# Editing a minibinder against a DUF1488 protein

The starting design is a helical, 68-residue minibinder that rests its first two helices against a DUF1488 domain-containing protein from the pseudomallei group.

Target: MSVMKISFPQDPPPEYCARDLVVAFPALVDGEYVQCAITAEALEDHFGAASLKEDDLLTAFDLHRGKIEHAARRMLDEIGGKPVLLHSGFFRFLYE

Starting binder: MERLRRIWRTLALIQAAMIEKGNSTQEEFDDLMALVDYFGDNFDRMSDEELAEVERRAAAFEERFVLN

Here is the predicted structure of the unmutated complex.
């Protein structure tokens, strides 16, 4: 029985997506890319983003990237190599 | 703890299904996220009855978006 291998490459870098109001970032799950994202609201509510503007969201992401990746890993562990959107409501359970 | 983890996993699977299939309206997605927020804000002090309501609502979403 193999353990699912999850990593978060630094390339491509995190990307703000204005249409969905998220910061997107990649994960590798058993060698395949999986889209992860965190909502702007979650970055403001849980990670201290100063506003919902792109620069503030990316700054908050960079400052808290390890915690965000940990939450994404927890979700990927539970649901497999499916897309992850870290909405505000998931964070309290995933991290606390 | 096992019950709470099952609820969380179910909500996450519903969200992933909506994203992968693209089979929800924005209103339906927002409704799921409201349930996720409700559970996430309150899970540590919900009664059995409140948890059962979350489970019923999650099951309806699962039926619509995961199982179909």

Helix 1 covers the target's Met75, Ile79, Pro83, Leu85, Phe90 and Phe93, while helix 2 and the following loop meet the target around His87, Gly89 and Arg92. All structures and all effects of sequence changes are inferred from computation, not measured. Each variant is made from the incumbent, the best design so far.

## 1. D41Y

Binder Asp41 hydrogen-bonds through its backbone to target Arg92. The D41Y variant's predicted affinity probably stays level with the incumbent's. Tyrosine keeps that bond, which needs no particular side chain, and adds packing on target Ser88, Gly89 and Arg92 without evident benefit. Aspartate stays.

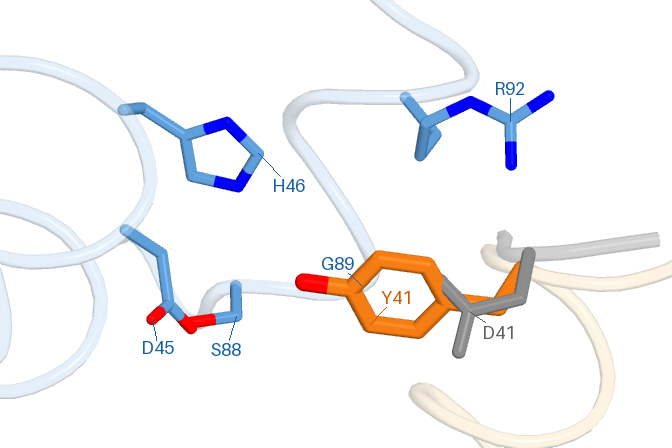
D41Y near target Ser88, Gly89 and Arg92, with the old side chain gray, the new one orange and target residues blue. Each close-up shows one of several predicted models, with close polar atoms joined by dashes; only those that persist from model to model count as bonds in the text.

## 2. A12R/M33D/D44E

Binder Ala12 touches target Met75 and Phe90, Met33 touches target His87, and Asp44 pairs with target Arg92. With A12R/M33D/D44E, the modelled complex seems far more loosely bound. No reliable pose emerges; putting charges at two packing positions may be responsible.

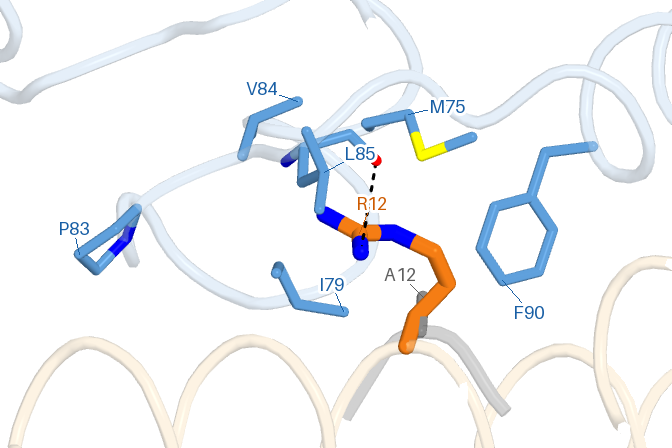
A12R among target Met75, Ile79, Leu85 and Phe90.

## 3. R9H/V36N/F39M

Binder Arg9 bonds to target Glu78's backbone, Val36 lies against target Gly89 and Phe90, and Phe39 grazes target Phe93. Following R9H/V36N/F39M, the binder is expected to bind much less tightly. Its placement is uncertain, though a polar asparagine replacing a packed valine is one suspect.

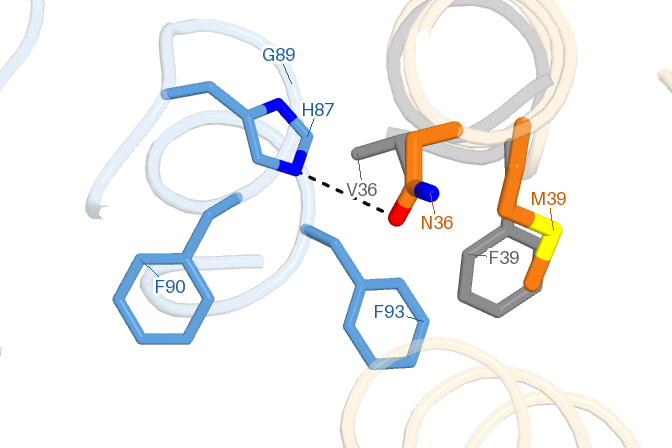
V36N and F39M near target His87, Gly89, Phe90 and Phe93.

## 4. A12Q

Binder Ala12 offers only a methyl group to target Met75 and Phe90. The A12Q variant performs better than the incumbent in the prediction and replaces it. Gln12 packs against target Met75 and Ile79 and hydrogen-bonds to target Leu85's backbone. Glutamine likely suits the site because its methylenes cover nonpolar surface while its neutral amide satisfies a strand's backbone.

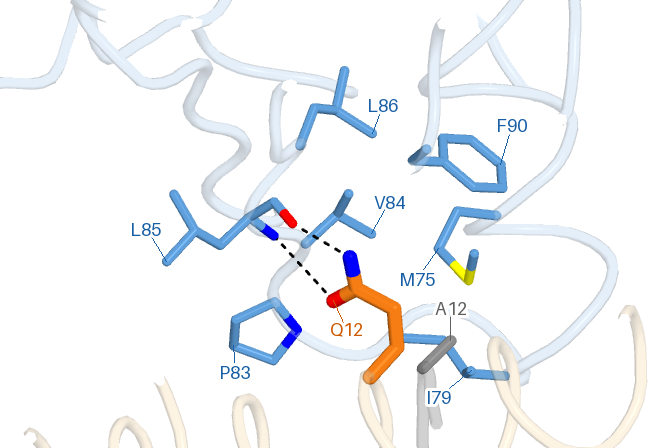
A12Q beside target Met75, Ile79 and Leu85.

## 5. W8F/Q15W/Q26R

Binder Trp8 contacts target Gly89, Phe90 and Phe93; Gln15 touches target Leu85 and bonds to target His87; Gln26 has no lasting contact. The W8F/Q15W/Q26R variant's predicted affinity probably rises above the incumbent's, and all three edits carry forward.

Phe8 sits on target His87, Gly89 and Phe93, and Trp15 spreads over target Ala37, Pro83, Val84 and Leu85. Arg26 forms a salt bridge with target Asp20 and bonds to target Arg19's backbone, despite their like charges. Broader packing and the new loop contact could both help, but their shares cannot be separated.

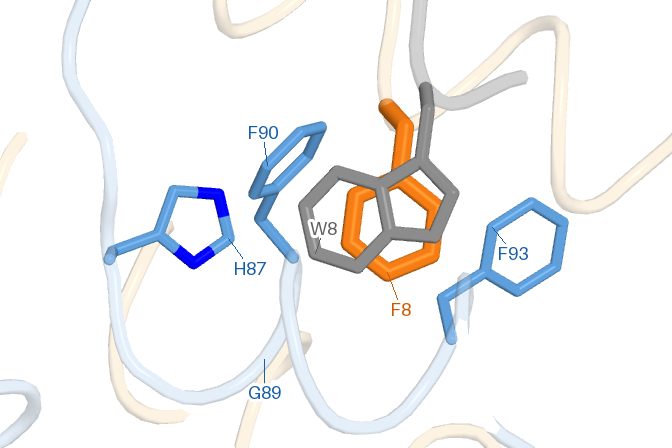
W8F against target His87, Gly89, Phe90 and Phe93.

## 6. L13T/I19L/G40A

Binder Leu13 touches target Ile79 and Lys82, Ile19 touches target Gln35 and Pro83, and Gly40's backbone bonds to target Arg92. With L13T/I19L/G40A, the computed complex seems much looser. Leu19 keeps the same partners, but Thr13 loses contact, and Ala40 trades the bond for packing on target His87, Gly89 and Phe90. Either loss could matter.

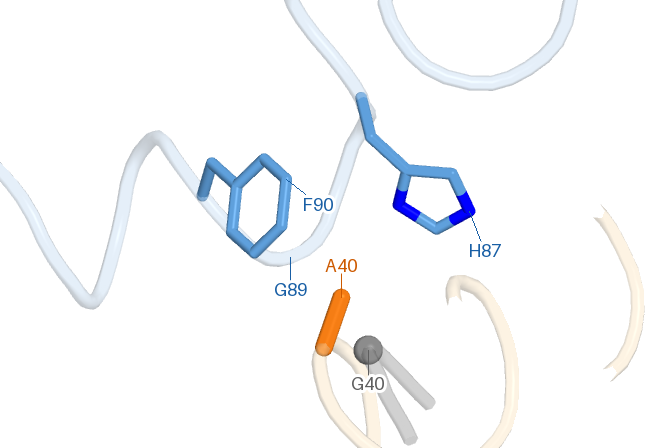
G40A facing target His87, Gly89 and Phe90.

## 7. R5Y/F8V/A16I

Binder Arg5 touches target Phe93, Phe8 covers target His87, Gly89 and Phe93, and Ala16 meets target Pro83. After R5Y/F8V/A16I, binding is predicted to be far weaker, with no dependable pose. Valine may leave a gap where the ring sat, and isoleucine may crowd the target's proline.

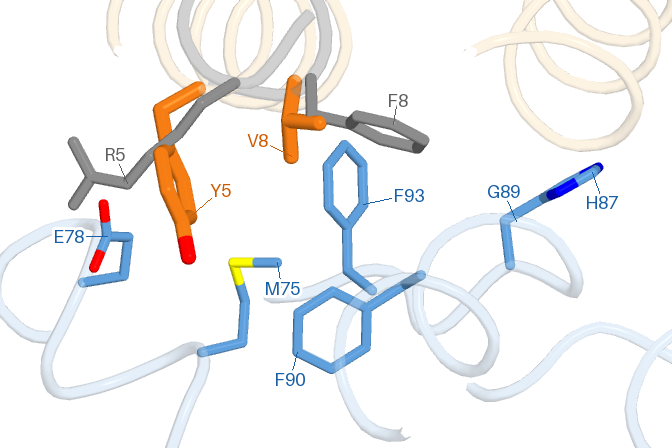
F8V and R5Y near target Glu78, His87 and Phe93.

## 8. D48E

Binder Asp48, on helix 3, makes no persistent target contact. The D48E variant is predicted to perform on par with the incumbent and is not kept. Glutamate also stays off the target and has the same charge, which probably explains the tie.

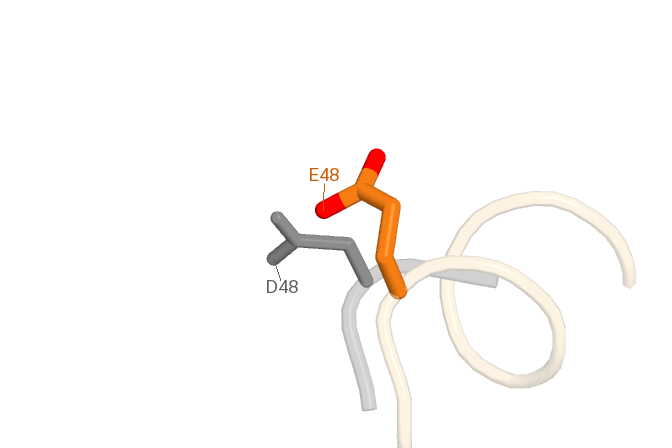
D48E, with no target residue close enough to draw.

## 9. F8P/L13V/I19Q

Binder Phe8 rests on target His87, Gly89 and Phe93, Leu13 on target Ile79 and Lys82, and Ile19 on target Gln35 and Pro83. The F8P/L13V/I19Q variant's computed affinity probably sinks far below the incumbent's. Its contacts cannot be assigned, but proline plausibly disrupts helix 1 as well as removing a ring.

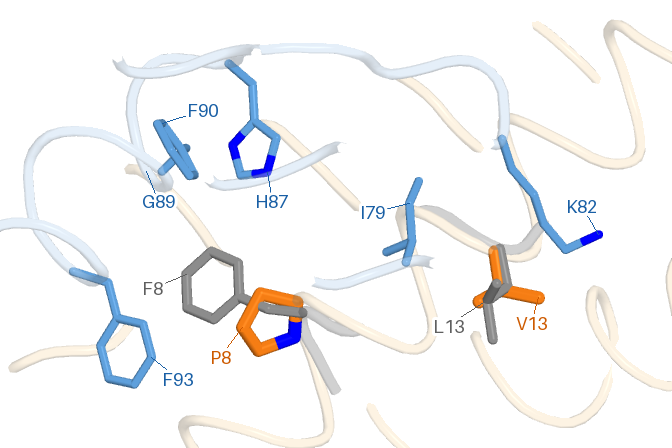
F8P and L13V near target Ile79, Lys82, His87 and Phe93.

## 10. E20W

Binder Glu20 leans on target Pro83. With E20W, the modelled complex seems more loosely bound. Trp20 finds no stable partner, suggesting that the bulky ring cannot settle where the flexible glutamate does.

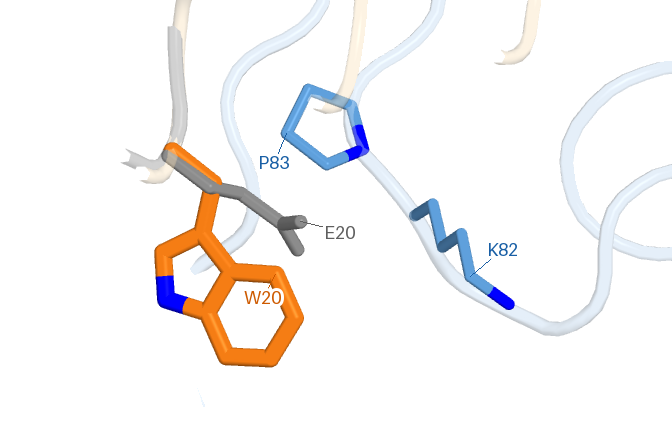
E20W beside target Lys82 and Pro83.

## 11. Q12Y/E20Y/F43S

Binder Gln12 engages target Met75 and Leu85, Glu20 touches target Pro83, and Phe43 covers target Arg92 and Phe93. Following Q12Y/E20Y/F43S, the binder is expected to hold on far less tightly. There is no trustworthy pose, but tyrosine may not fit glutamine's site, and serine likely gives up the loop's packing.

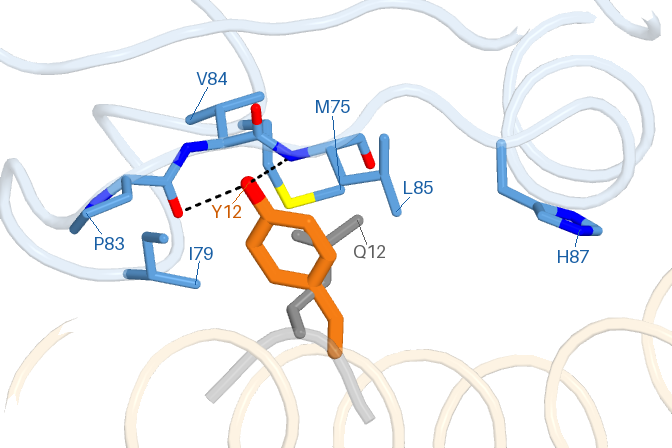
Q12Y among target Met75, Ile79 and Leu85.

## 12. L4W/L13Y/E20M

Binder Leu4 meets target Phe93, Leu13 meets target Ile79 and Lys82, and Glu20 meets target Pro83. The L4W/L13Y/E20M variant performs far worse than the incumbent in the prediction. It cannot be placed reliably, so crowding by the two aromatics is only a guess.

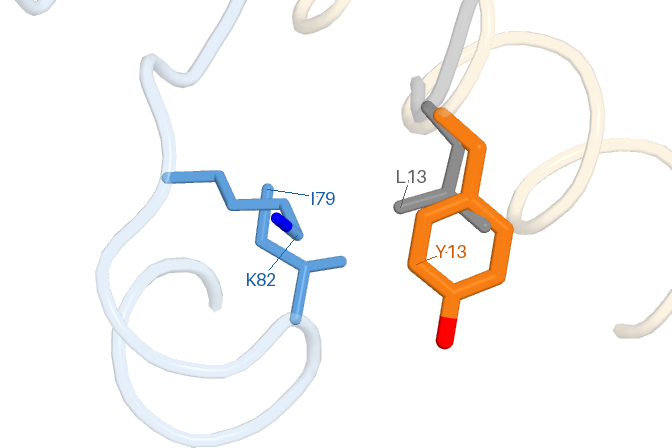
L13Y near target Ile79 and Lys82, with the variant laid onto the earlier design's pose.

## 13. Q12G/L13Q/R26Y

Binder Gln12 bonds to target Leu85's backbone, Leu13 contacts target Ile79 and Lys82, and Arg26 holds target Arg19 and Asp20. The Q12G/L13Q/R26Y variant's predicted affinity probably falls below the incumbent's. Gln13 still reaches target Ile79, but Gly12 only skims the surface and Tyr26 disengages. The lost hydrogen bonds and salt bridge are likely costs.

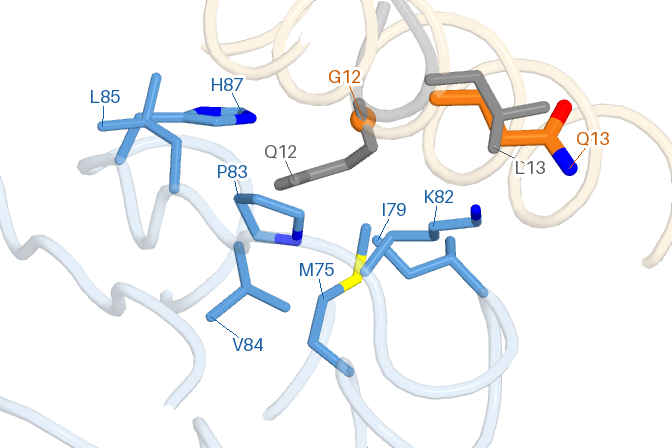
Q12G and L13Q near target Met75, Ile79, Lys82 and Leu85.

## 14. F8L/G40Y/F43W

Binder Phe8 touches target His87, Gly89 and Phe93, Gly40 bonds to target Arg92, and Phe43 lies on target Arg92 and Phe93. With F8L/G40Y/F43W, the computed complex seems far more loosely bound. Yet all three still pack, and Tyr40 keeps the backbone bond while covering target His87, Gly89 and Phe90. The contacts do not readily explain so large a drop.

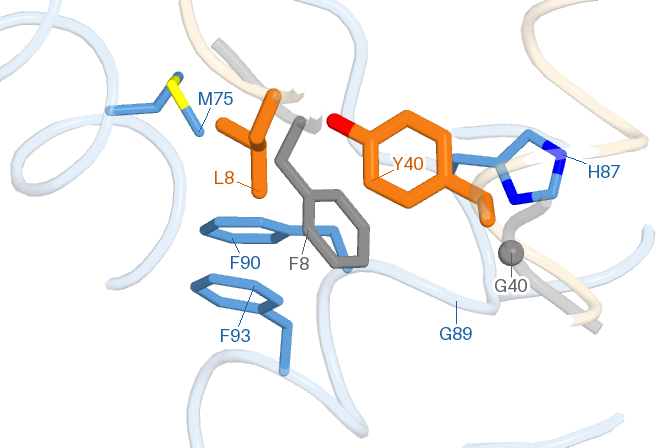
F8L and G40Y around target His87, Gly89, Phe90 and Phe93.

## 15. R5K

Binder Arg5 lies against target Phe93. Following R5K, the binder is predicted to bind about as tightly as the incumbent. Lysine keeps the contact, presumably because it is also long and positive. Arginine stays.

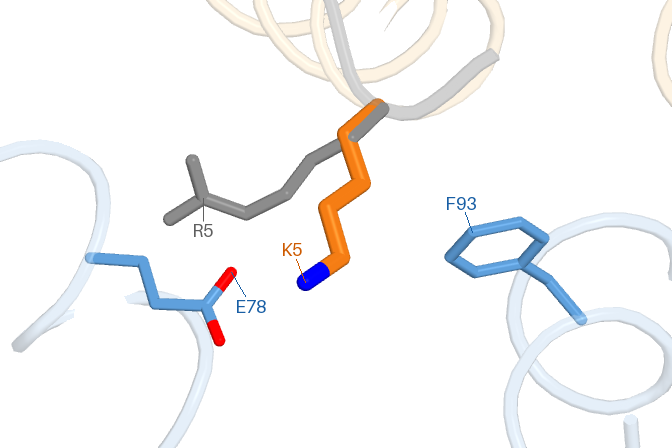
R5K near target Glu78 and Phe93.

## 16. R9E/F29R/D44L

Binder Arg9 forms a salt bridge with target Glu78, Asp44 forms one with target Arg92, and Phe29 touches target Asp20. The R9E/F29R/D44L variant is predicted to perform worse than the incumbent. Glu9 faces a like charge and Leu44 loses contact, while Arg29 pairs with target Asp20 but approaches target Arg19. These costs seem to outweigh the new pairings, which include binder Asp41 with target Arg92.

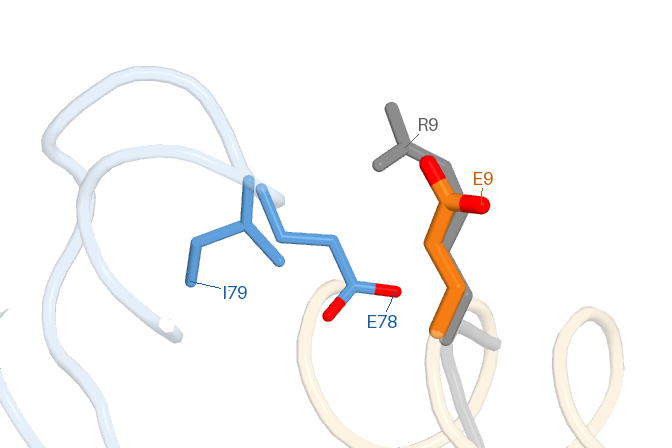
R9E beside target Glu78 and Ile79.

## 17. R9H/D37L/D41Q

Binder Arg9 pairs with target Glu78, while binder Asp37 and Asp41 both sit near target Glu41. The R9H/D37L/D41Q variant's predicted affinity probably rises, making it the incumbent. Leu37 packs against target Glu41, Gln41 keeps the backbone bond to target Arg92, and His9 merely brushes target Glu78 and Ile79. Relief of repulsion between acids plausibly outweighs the lost salt bridge, though no edit is isolated.

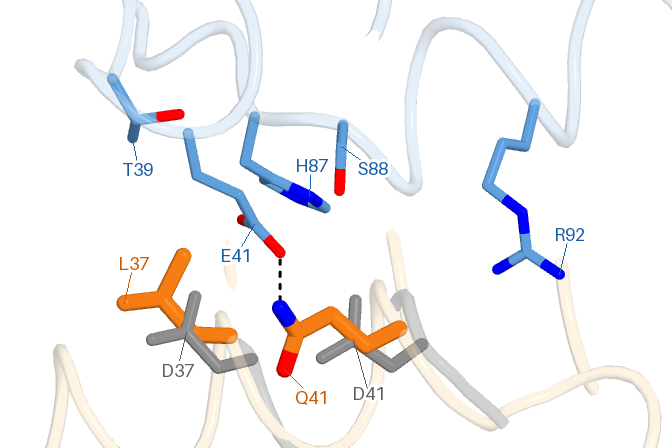
D41Q and D37L near target Glu41, His87 and Arg92.

## 18. E2R/L32Y/F43Y

Binder Glu2 and Leu32 have no consistent target partner, and Phe43 rests on target Arg92 and Phe93. With E2R/L32Y/F43Y, the modelled complex seems more tightly bound, and the edits are kept. Arg2 stays free, Tyr32 grazes target Leu85, and Tyr43 retains both partners. These contacts explain little, although binder Trp15 gains a bond to target Val84's backbone, perhaps through a small shift in seating.

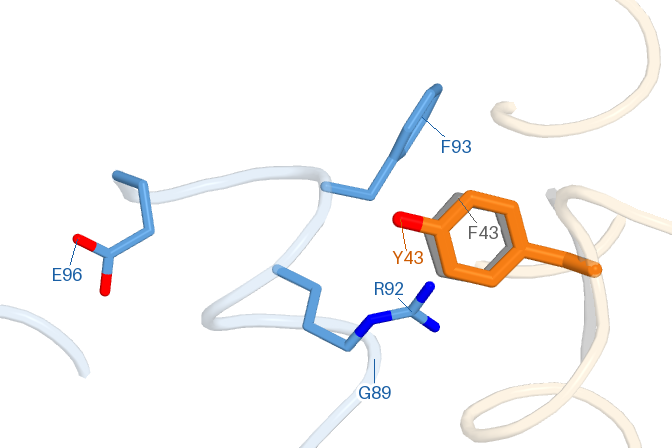
F43Y beside target Arg92, Phe93 and Glu96.

## What this target wants

The best design is variant 18, which combines A12Q, W8F/Q15W/Q26R, R9H/D37L/D41Q and E2R/L32Y/F43Y and is predicted to bind far better than the start.

Final binder: MRRLRRIFHTLQLIWAAMIEKGNSTREEFDDYMALVLYFGQNYDRMSDEELAEVERRAAAFEERFVLN

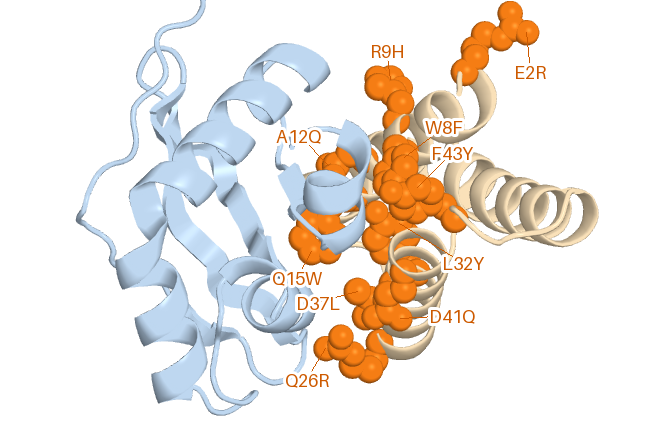
The final complex, target pale blue and binder pale orange, with side chains that differ from the start as orange spheres.

On binder helix 1, the predictions favor glutamine at 12, bonding to target Leu85's backbone; this is the only gain traced to a single edit. Around it, the favored designs have Phe8 by target Phe93, Leu13 on target Ile79, Trp15 across target Pro83 to Leu85, and a small Ala16 and flexible Glu20 beside target Pro83.

Further along, they favor a positive side chain at binder position 26 for target Asp20, and neutral ones at 37 and 41 near target Glu41. Binder Gly40, an aromatic at 43 and Asp44 together hold target Arg92. These preferences come from grouped edits, so they are less certain.

The predictions disfavor tryptophan at binder position 20, along with combinations that remove the ring at 8, replace Leu13, enlarge Gly40, put arginine, tyrosine or glycine at 12, or point an acid at target Glu78.